Q: An accessible phenylalanine, on a helix that also carries lysine, histidine and arginine, catches my eye on this target, the HTH cro/C1-type domain-containing protein from Proteus. An antibody Fv is docked over it.
Target sequence: MKNKKKKIDIKIGHFIRQRRLVLGLNGKDLAEKLNLSQQQISRYERGECSFSFYTLILFLKALDEDINNYIKCFDFESYLNN
Starting heavy and light chains: VH: QVQLQESGPGLVKPSETLSLTCTVSGSSLSSYSWHWVRQPPGKGLEGLGVIGIRGNATYNSALMSRVTISKDNSKSQVSLKMSSLTAADTAVYYCARQSRSLDFDVWGQGTTVTVSS VL: DIQMTQSPSSLSASLGDRVTISCSASQGIYGFVNWYQQKPDGTVKLLIYYAYNLHSGVPSRFSGSGSGTDYTLTISSLQPEDIATYYCQQSYNEVPTFGGGTKLEIK

Folding the sequences together gives this model.
């Protein structure tokens, strides 16, 4: 359980970071959009914080992402079977 | 339908600067990141760098001193410049669109560049 | 930099065979692996993204698997049009790197 949760948090955080970089946003820009600190953004992106569903939706919206594209990007069934 | 077409000189001399252009149709440059990838004869694919949505560029660390990627949204063009050419830079050069899934979902046909005296 | 080691470098198989191609990363990449097909004429197409997901229009005989550092592309029943060179690519870093390629030929 703990190792699977850590891997999921890292994968999601890394996706968030890559999308932020693709959009040309620095950590401050994303922090302002989400009303979070830059330190909190960094922690999420490194997988040091677990995303609540609500927080994840806010991140995806701030990064101009559709939740459906996010689901396709992460094969949750594969994670559950490994 | 999205199409990418590379163009530029086919033959370039050593020590000169290569200039290539990727012309994009059917897609906005400002909605995606754009990559340059090359393939030397008989060898594999090597990523050169990426230009992001806001015009920020990141380069392959082995080549970053010689490579510049830029874009012109109004002309729908992504450009590659590579200085100080040698014979090792002979390759087919591709441009590619990076999808939201971070894969390259659309590729150009490639353009052959030969670096020879 | 993340090094992608692809094996075998070439492969010869019969029509209808099950073919597997392996790709190993120098560190864990959490499924950030894509697979591409390059036809003999140089045309490159996406097959699989995020290790497991079939790109639109790709035949269902193609599939991806793996985790951690080790990933596999499988063709369940080899067809004549599958003559190509196959590349894995890590998309974990901002500037991705490719495996060395696997040239697939039909006996």
């Amino acid at each position: 359980m703990k190792n699977k949760k850590k891997k999921i948090d890292i994968k999601i955080g890394h996706f968030i970071r890559q999308r932020r970089l693709v959009l040309g946003l620095n950590g401050k820009d994303l922090a302002e959009k989400l009303n979070l600190s830059q330190q909190q953004i960094s922690r999420y992106e490194r997988g040091e914080c677990s995303f609540s569903f609500y927080t994840l939706i806010l991140f995806l919206k701030a990064l101009d992402e559709d939740i459906n594209n996010y689901i396709k990007c992460f094969d949750f069934e594969s994670y559950l079977n490994n | 339908q999205v199409q990418l077409q590379e163009s530029g000189p086919g033959l370039v001399k050593p020590s000169e600067t290569l200039s290539l252009t990727c012309t994009v149709s059917g897609s906005s440059l400002s909605s995606y990141s754009w990559h340059w990838v090359r393939q030397p004869p008989g060898k594999g694919l090597e990523g050169l760098g990426v230009i992001g949505i806001r015009g920020n560029a990141t380069y392959n660390s082995a080549l970053m001193s010689r490579v510049t990627i830029s874009k012109d949204n109004s002309k729908s063009q992504v450009s590659l410049k590579m200085s100080s050419l040698t014979a090792a830079d002979t390759a087919v050069y591709y441009c590619a669109r990076q999808s939201r899934s971070l894969d390259f979902d659309v590729w150009g046909q490639g353009t052959t560049v030969t670096v020879s005296s | 930099d993340i090094q992608m080691t692809q094996s075998p470098s070439s492969l010869s198989a019969s029509l209808g065979d099950r073919v597997t191609i392996s790709c190993s990363a120098s560190q864990g990449i959490y499924g950030f692996v894509n697979w591409y097909q390059q036809k003999p004429d140089g045309t490159v197409k996406l097959l699989i993204y995020y290790a497991y997901n079939l790109h639109s229009g790709v035949p269902s005989r193609f599939s991806g698997s793996g985790s951690g550092t080790d990933y596999t592309l499988t063709i369940s029943s080899l067809q004549p049009e599958d003559i190509a060179t196959y590349y894995c690519q890590q998309s974990y870093n901002e500037v991705p790197t490719f495996g060395g390629g696997t040239k697939l030929e039909i006996k």
What does the antibody do there?

A: That residue is the target's Phe15, and light-chain Tyr50 packs against it and Cys73. Nearby, light-chain Phe32 covers the target's Lys11 and His14, while the heavy chain lies along Leu21 to Leu25. Numbers simply count along each chain. Every structure and every outcome we discuss is computed; nothing has been measured, so real binding is unknown.

Q: Take heavy-chain Ser33Ala first. Ser33, in CDR-H1, only grazes the target's Val22. Does the change hurt or help binding to the target?

A: It is predicted to help, so Ala33 joins the baseline. Alanine now packs on Val22. The likely reason is polarity: a small nonpolar side chain suits a valine better than a hydroxyl does.

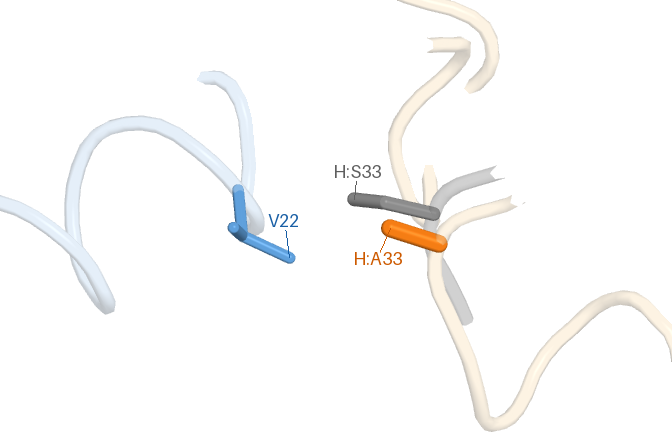
Heavy-chain Ser33Ala beside the target's Val22, with the old side chain gray, the new one orange and the target blue. Dashes in these pictures mark polar contacts in a single prediction; a bond that most other predictions lack is treated as absent in the text.

Q: Next is heavy-chain Leu102Val, in CDR-H3. Leu102 packs on the target's Gln18. Could you help me understand the effect on how well the binder recognises the target?

A: Predicted recognition suffers badly, and the baseline keeps Leu102. The model finds no placement it can trust, so there are no new contacts to read. Valine is shorter, and perhaps it fills the space too poorly.

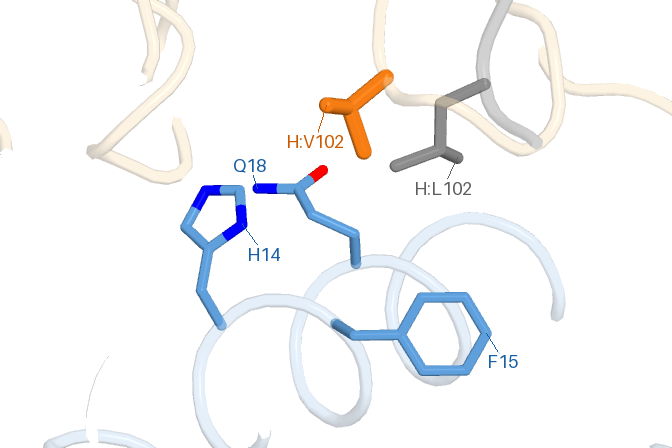
Heavy-chain Leu102Val near the target's His14, Phe15 and Gln18.

Q: Back to position 33, where the baseline's Ala33 packs on the target's Val22. Give me a call on heavy-chain Ala33Tyr: keep, cut, or indifferent?

A: Cut; binding is predicted to be much worse, and Ala33 stays. No reliable arrangement emerges for Tyr33, so its contacts can't be described. Size is the plausible problem, since tyrosine is far bulkier than alanine.

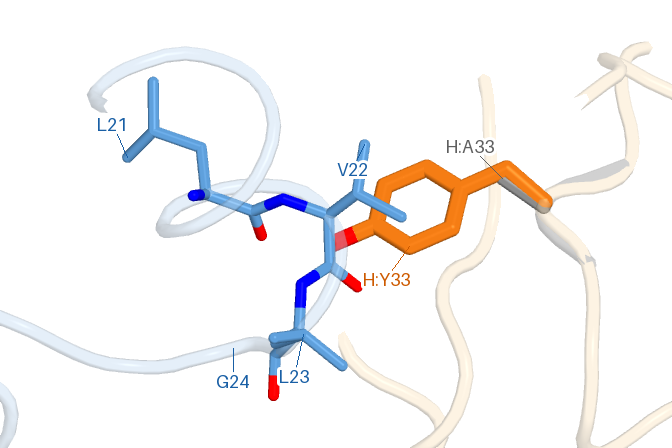
Heavy-chain Ala33Tyr, laid onto the earlier design's pose, near the target's Leu21, Val22, Leu23 and Gly24.

Q: Then a greasy side chain without the ring: heavy-chain Ala33Ile, replacing the same alanine on Val22. Does this variant enhance binding to the target?

A: No, it is predicted to reduce binding, again by a large margin, so the baseline is unchanged. Once more the model can't place the complex with confidence. Isoleucine is nonpolar like alanine but larger, which points to limited room.

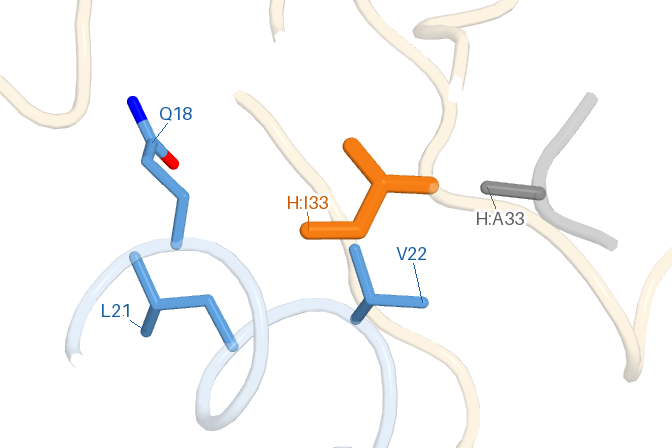
Heavy-chain Ala33Ile near the target's Gln18, Leu21 and Val22.

Q: Heavy-chain Ser101, in CDR-H3, has only a glancing contact with the target's Cys73. Does Ser101Phe disrupt the association?

A: No, the predicted association is about the same, and the baseline keeps Ser101. Phe101 does pack on the target's Asn69 and Cys73. The added aromatic surface may be offset by costs the contacts don't reveal.

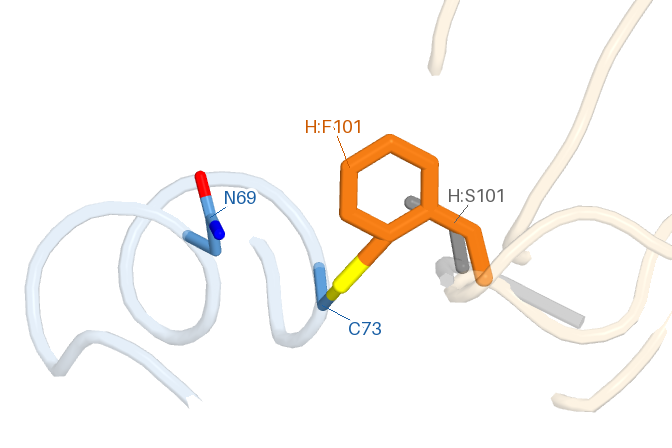
Heavy-chain Ser101Phe beside the target's Asn69 and Cys73.

Q: Its neighbour, heavy-chain Arg100, forms a salt bridge with the target's Glu65 and a hydrogen bond to the backbone of Asp64, though it sits close to the like-charged Arg19. Does Arg100Ser hurt or help?

A: It is predicted to hurt, and severely; Arg100 stays. The model settles on no dependable pose. Serine is short and uncharged, so it can't replace the salt bridge, and that loss probably outweighs any relief from Arg19.

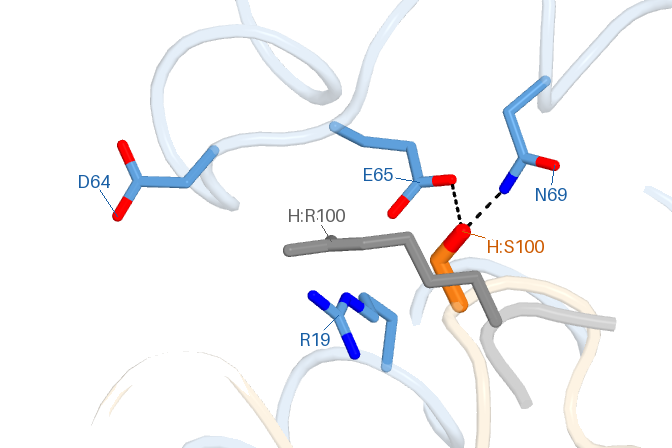
Heavy-chain Arg100Ser near the target's Arg19, Asp64, Glu65 and Asn69.

Q: In CDR-H2, heavy-chain Arg54 packs on the target's Leu23. What might Arg54Ile do to recognition, given that isoleucine also likes leucine?

A: Recognition is predicted to suffer greatly, so Arg54 remains. The complex can't be modelled with any certainty. Isoleucine lacks arginine's length, charge and hydrogen-bonding ability, and one or more of these probably matters, but this design can't say which.

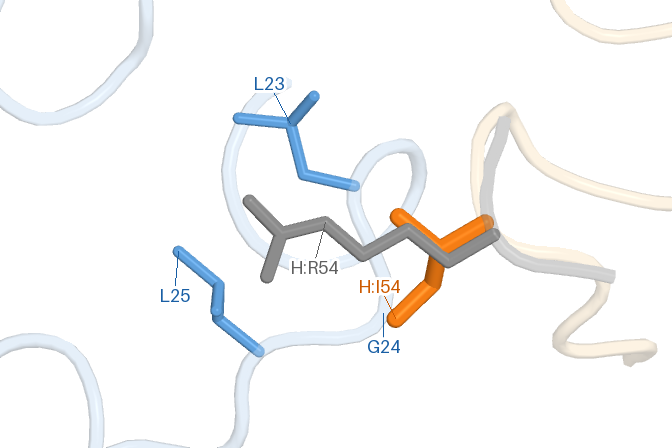
Heavy-chain Arg54Ile near the target's Leu23, Gly24 and Leu25.

Q: On the light chain, Glu94 in CDR-L3 packs on the target's Leu21. Your call on Glu94Gln: keep, cut, or indifferent?

A: Keep; binding is predicted to improve, and Gln94 enters the baseline. It still packs on Leu21 and gains a hydrogen bond to the target's Gln18. Elsewhere, heavy-chain Arg100 now packs on Tyr70, heavy-chain Leu102 on Phe15, and light-chain Tyr49 on Cys73. A neutral amide pairing with another amide is a reasonable explanation.

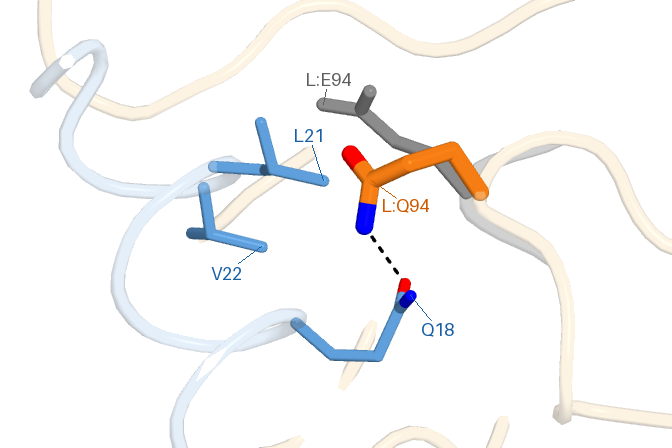
Light-chain Glu94Gln near the target's Gln18, Leu21 and Val22.

Q: Now three changes at once: heavy-chain Ile53Val, heavy-chain Ser101Leu and light-chain Asn93Glu. Ile53 shares a backbone hydrogen bond with the target's Val22 and packs on Val22 and Leu23; Ser101 grazes Cys73, and Asn93 grazes Gln18. Does the triple variant enhance binding?

A: Yes, it is predicted to enhance binding, and all three changes carry forward. Val53 keeps the backbone bond and the packing on Leu23. Leu101 packs on the target's Tyr70 and Cys73, while Glu93 still only grazes Gln18. Heavy-chain Arg54 gains Gly24, but heavy-chain Arg100 loses Tyr70 and light-chain Tyr52 loses Asp75. Leu101's new nonpolar contact may contribute, yet nothing here separates the three.

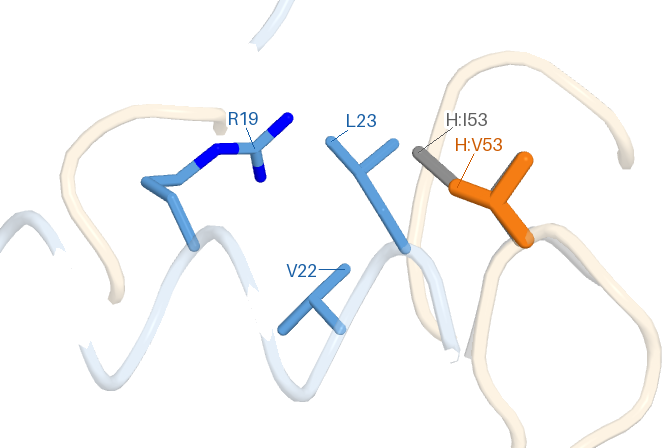
Heavy-chain Ile53Val, one of the three changes, near the target's Arg19, Val22 and Leu23.

Q: Light-chain Tyr52, in CDR-L2, now has no steady contact with the target. Does Tyr52Ser disrupt the association?

A: No, the association is predicted to be essentially unaffected, and the baseline keeps Tyr52. Ser52 has no steady contact either. A side chain that isn't engaged probably has little to lose.

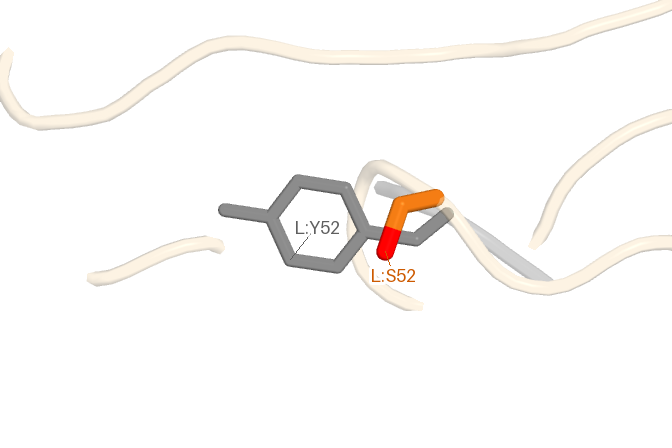
Light-chain Tyr52Ser, with no target residue close enough to be drawn.

Q: Another trio: heavy-chain Leu101Gly, heavy-chain Leu102His and light-chain Phe32Tyr. Leu101 packs on the target's Tyr70 and Cys73, Leu102 on Phe15 and Gln18, and Phe32 on Lys11, His14 and Phe15. Do they hurt or help together?

A: Together they are predicted to hurt badly, so none is carried forward. The binder shifts on the target. Gly101 touches nothing steadily, His102 packs on Val22, and Tyr32 packs on Phe15 and Arg19 with a hydrogen bond to Glu65. Heavy-chain Arg54 gains a salt bridge with Asp29, and light-chain Tyr30 reaches Phe15 and Phe74. But heavy-chain Ala33 and Val53 lose their contacts with Val22 and Leu23. Lost nonpolar packing probably matters, though blame can't be divided among the changes.

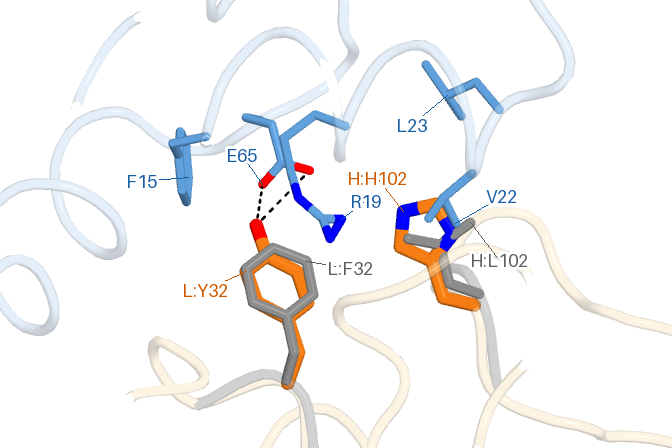
Light-chain Phe32Tyr and heavy-chain Leu102His, with the old binder laid onto the new pose, near the target's Phe15, Arg19, Val22, Leu23 and Glu65.

Q: Light-chain Tyr92, in CDR-L3, packs on the target's His14, and its backbone hydrogen-bonds to His14 and Gln18. How does Tyr92Phe affect recognition?

A: Recognition is predicted to look much the same, and Tyr92 stays. Phe92 keeps the packing and both backbone bonds, though heavy-chain Arg54 loses Gly24. The ring seems to matter more than the hydroxyl.

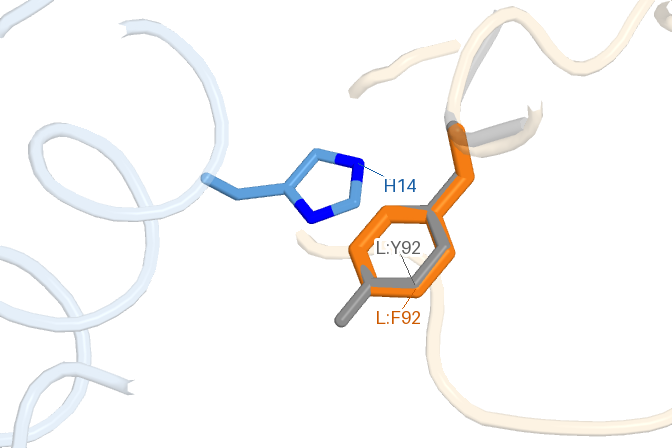
Light-chain Tyr92Phe beside the target's His14.

Q: Light-chain Glu93 merely grazes the target's Gln18. Keep, cut, or indifferent on Glu93Arg?

A: Cut; binding is predicted to be far worse, so Glu93 stays. Arg93 still only grazes Gln18, while the neighbouring Gln94 loses its packing on Leu21. A positive charge may be unwelcome near a surface bearing Lys11 and Arg19.

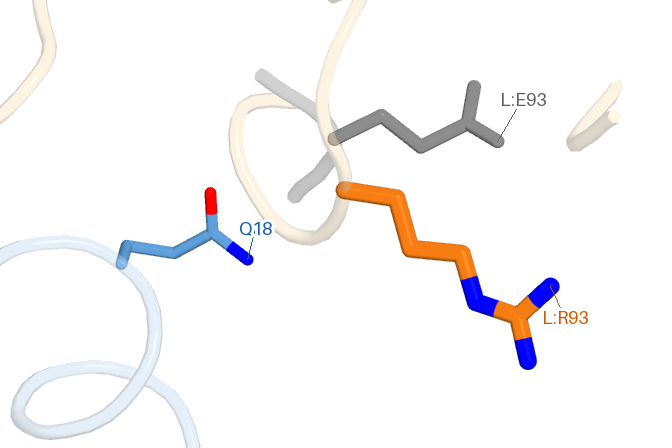
Light-chain Glu93Arg beside the target's Gln18.

Q: What about adding a negative charge instead? Light-chain Asn53, in CDR-L2, lightly brushes the target's Lys72 and Cys73. Does Asn53Asp enhance binding?

A: No, it is predicted to reduce binding sharply, and Asn53 stays. Asp53 does gain a salt bridge with the target's Lys11 and a hydrogen bond to Tyr79, but the binder shifts. Heavy-chain Arg54 trades Leu23 and Gly24 for Leu25, and heavy-chain Asn56 swaps its bond to Leu21's backbone for one to Gly24's. Heavy-chain Gln98 also picks up Val22. Perhaps the new charge pairing costs more in displaced contacts than it returns.

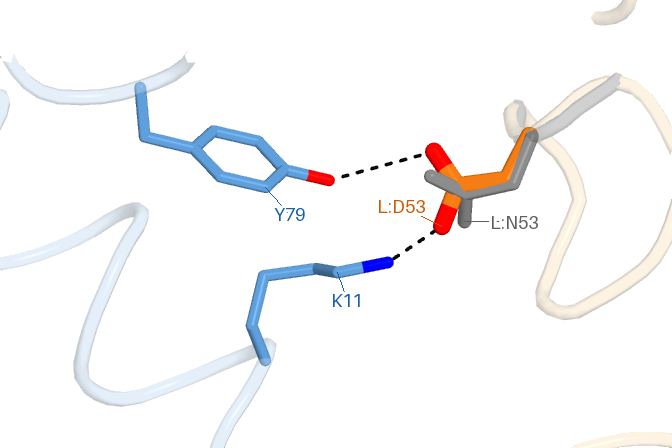
Light-chain Asn53Asp, with the old binder laid onto the new pose, near the target's Lys11 and Tyr79.

Q: Return to heavy-chain Leu102, packed on the target's Phe15 and Gln18. Does Leu102Tyr disrupt the association?

A: Yes, it is predicted to be disrupted, plainly though not drastically, and Leu102 stays. Tyr102 hydrogen-bonds to Gln18 and packs on Gln18 and Val22, but no longer on Phe15. Light-chain Tyr30 gains a backbone bond to Lys11, and light-chain Tyr52 packs on Asp75. Against that, heavy-chain Ala33 loses Val22, Arg100 its salt bridge with Glu65, and Leu101 its packing on Tyr70. Tyrosine's extra bulk may be what disturbs its neighbours.

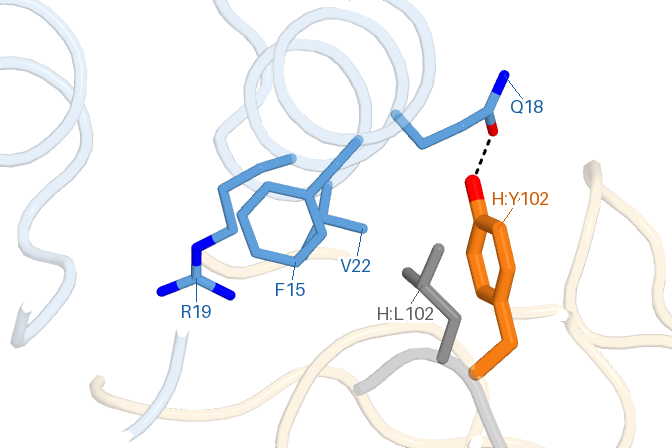
Heavy-chain Leu102Tyr near the target's Phe15, Gln18, Arg19 and Val22.

Q: Light-chain Tyr92 still packs on the target's His14 and bonds through its backbone to His14 and Gln18. Does Tyr92Trp hurt or help?

A: It is predicted to help, and Trp92 enters the baseline. The listed contacts are unchanged, so they don't explain the gain by themselves. Tryptophan's larger aromatic surface over His14 is a likely contributor.

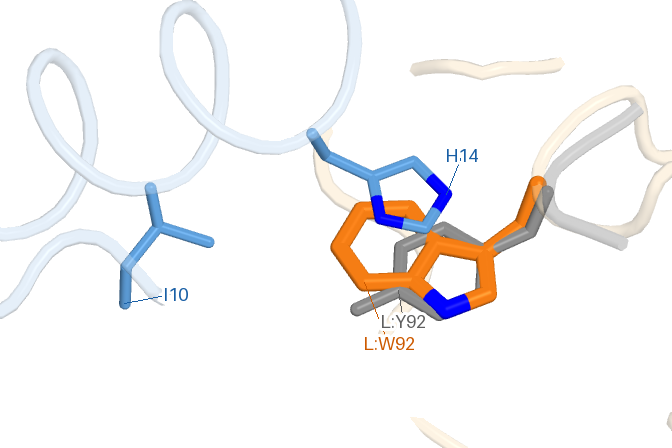
Light-chain Tyr92Trp near the target's Ile10 and His14.

Q: And light-chain Glu93Ile, where Glu93 still only grazes the target's Gln18? What happens to recognition?

A: Recognition is predicted to suffer heavily, so Glu93 stays. Ile93 just brushes His14 and Gln18. Around it, light-chain Phe32 loses His14, Trp92 loses its backbone bond to Gln18, and Gln94 loses Leu21, while heavy-chain Arg54 gains Leu25. A greasy side chain is probably a poor fit at this polar spot.

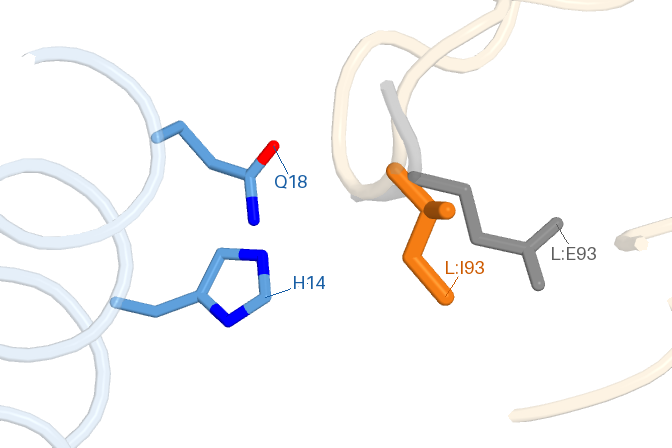
Light-chain Glu93Ile near the target's His14 and Gln18.

Q: So which design ends up as the overall best?

A: The one with Trp92. It combines heavy-chain Ser33Ala, Ile53Val and Ser101Leu with light-chain Tyr92Trp, Asn93Glu and Glu94Gln, and is predicted to be far better than the start.
Best heavy and light chains: VH: QVQLQESGPGLVKPSETLSLTCTVSGSSLSSYAWHWVRQPPGKGLEGLGVIGVRGNATYNSALMSRVTISKDNSKSQVSLKMSSLTAADTAVYYCARQSRLLDFDVWGQGTTVTVSS VL: DIQMTQSPSSLSASLGDRVTISCSASQGIYGFVNWYQQKPDGTVKLLIYYAYNLHSGVPSRFSGSGSGTDYTLTISSLQPEDIATYYCQQSWEQVPTFGGGTKLEIK

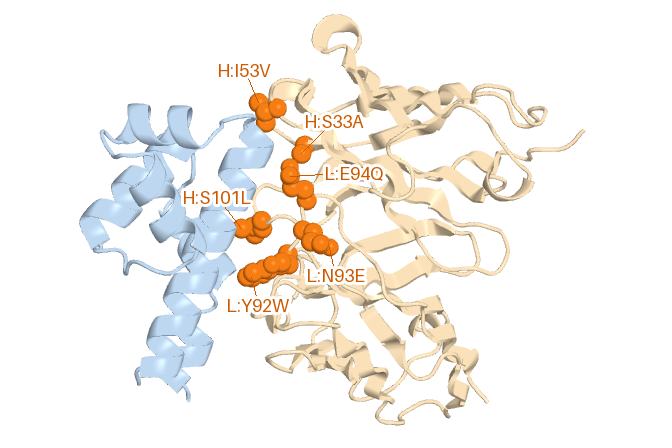
The whole final complex, with the target pale blue, the binder pale orange and the side chains that differ from the start as orange spheres.

Q: What does this target want from a binder, then?

A: On the heavy chain, the predictions favor a small nonpolar residue at 33, against Val22; both larger replacements fare far worse. They favor leucine at 102, over Phe15 and Gln18: valine and tyrosine each lose out, and histidine fails in company. Keep arginine at 100, near Glu65, and at 54, on Leu23. Position 101 tolerates phenylalanine, and leucine there belongs to a favorable trio, as does valine at 53, so their separate worth is unproven.

On the light chain, favor a broad aromatic at 92 over His14, and glutamine at 94, beside Gln18 and Leu21. At 93, avoid arginine and isoleucine; glutamate is accepted, though its own benefit was never isolated. Leave Asn53 free of negative charge, and don't expect much from 52. Phe32 covers Lys11, His14 and Phe15, but its replacement was tried only alongside others. The broader lesson is that a new contact isn't automatically a gain: the predictions favor changes that leave the surrounding interface in place.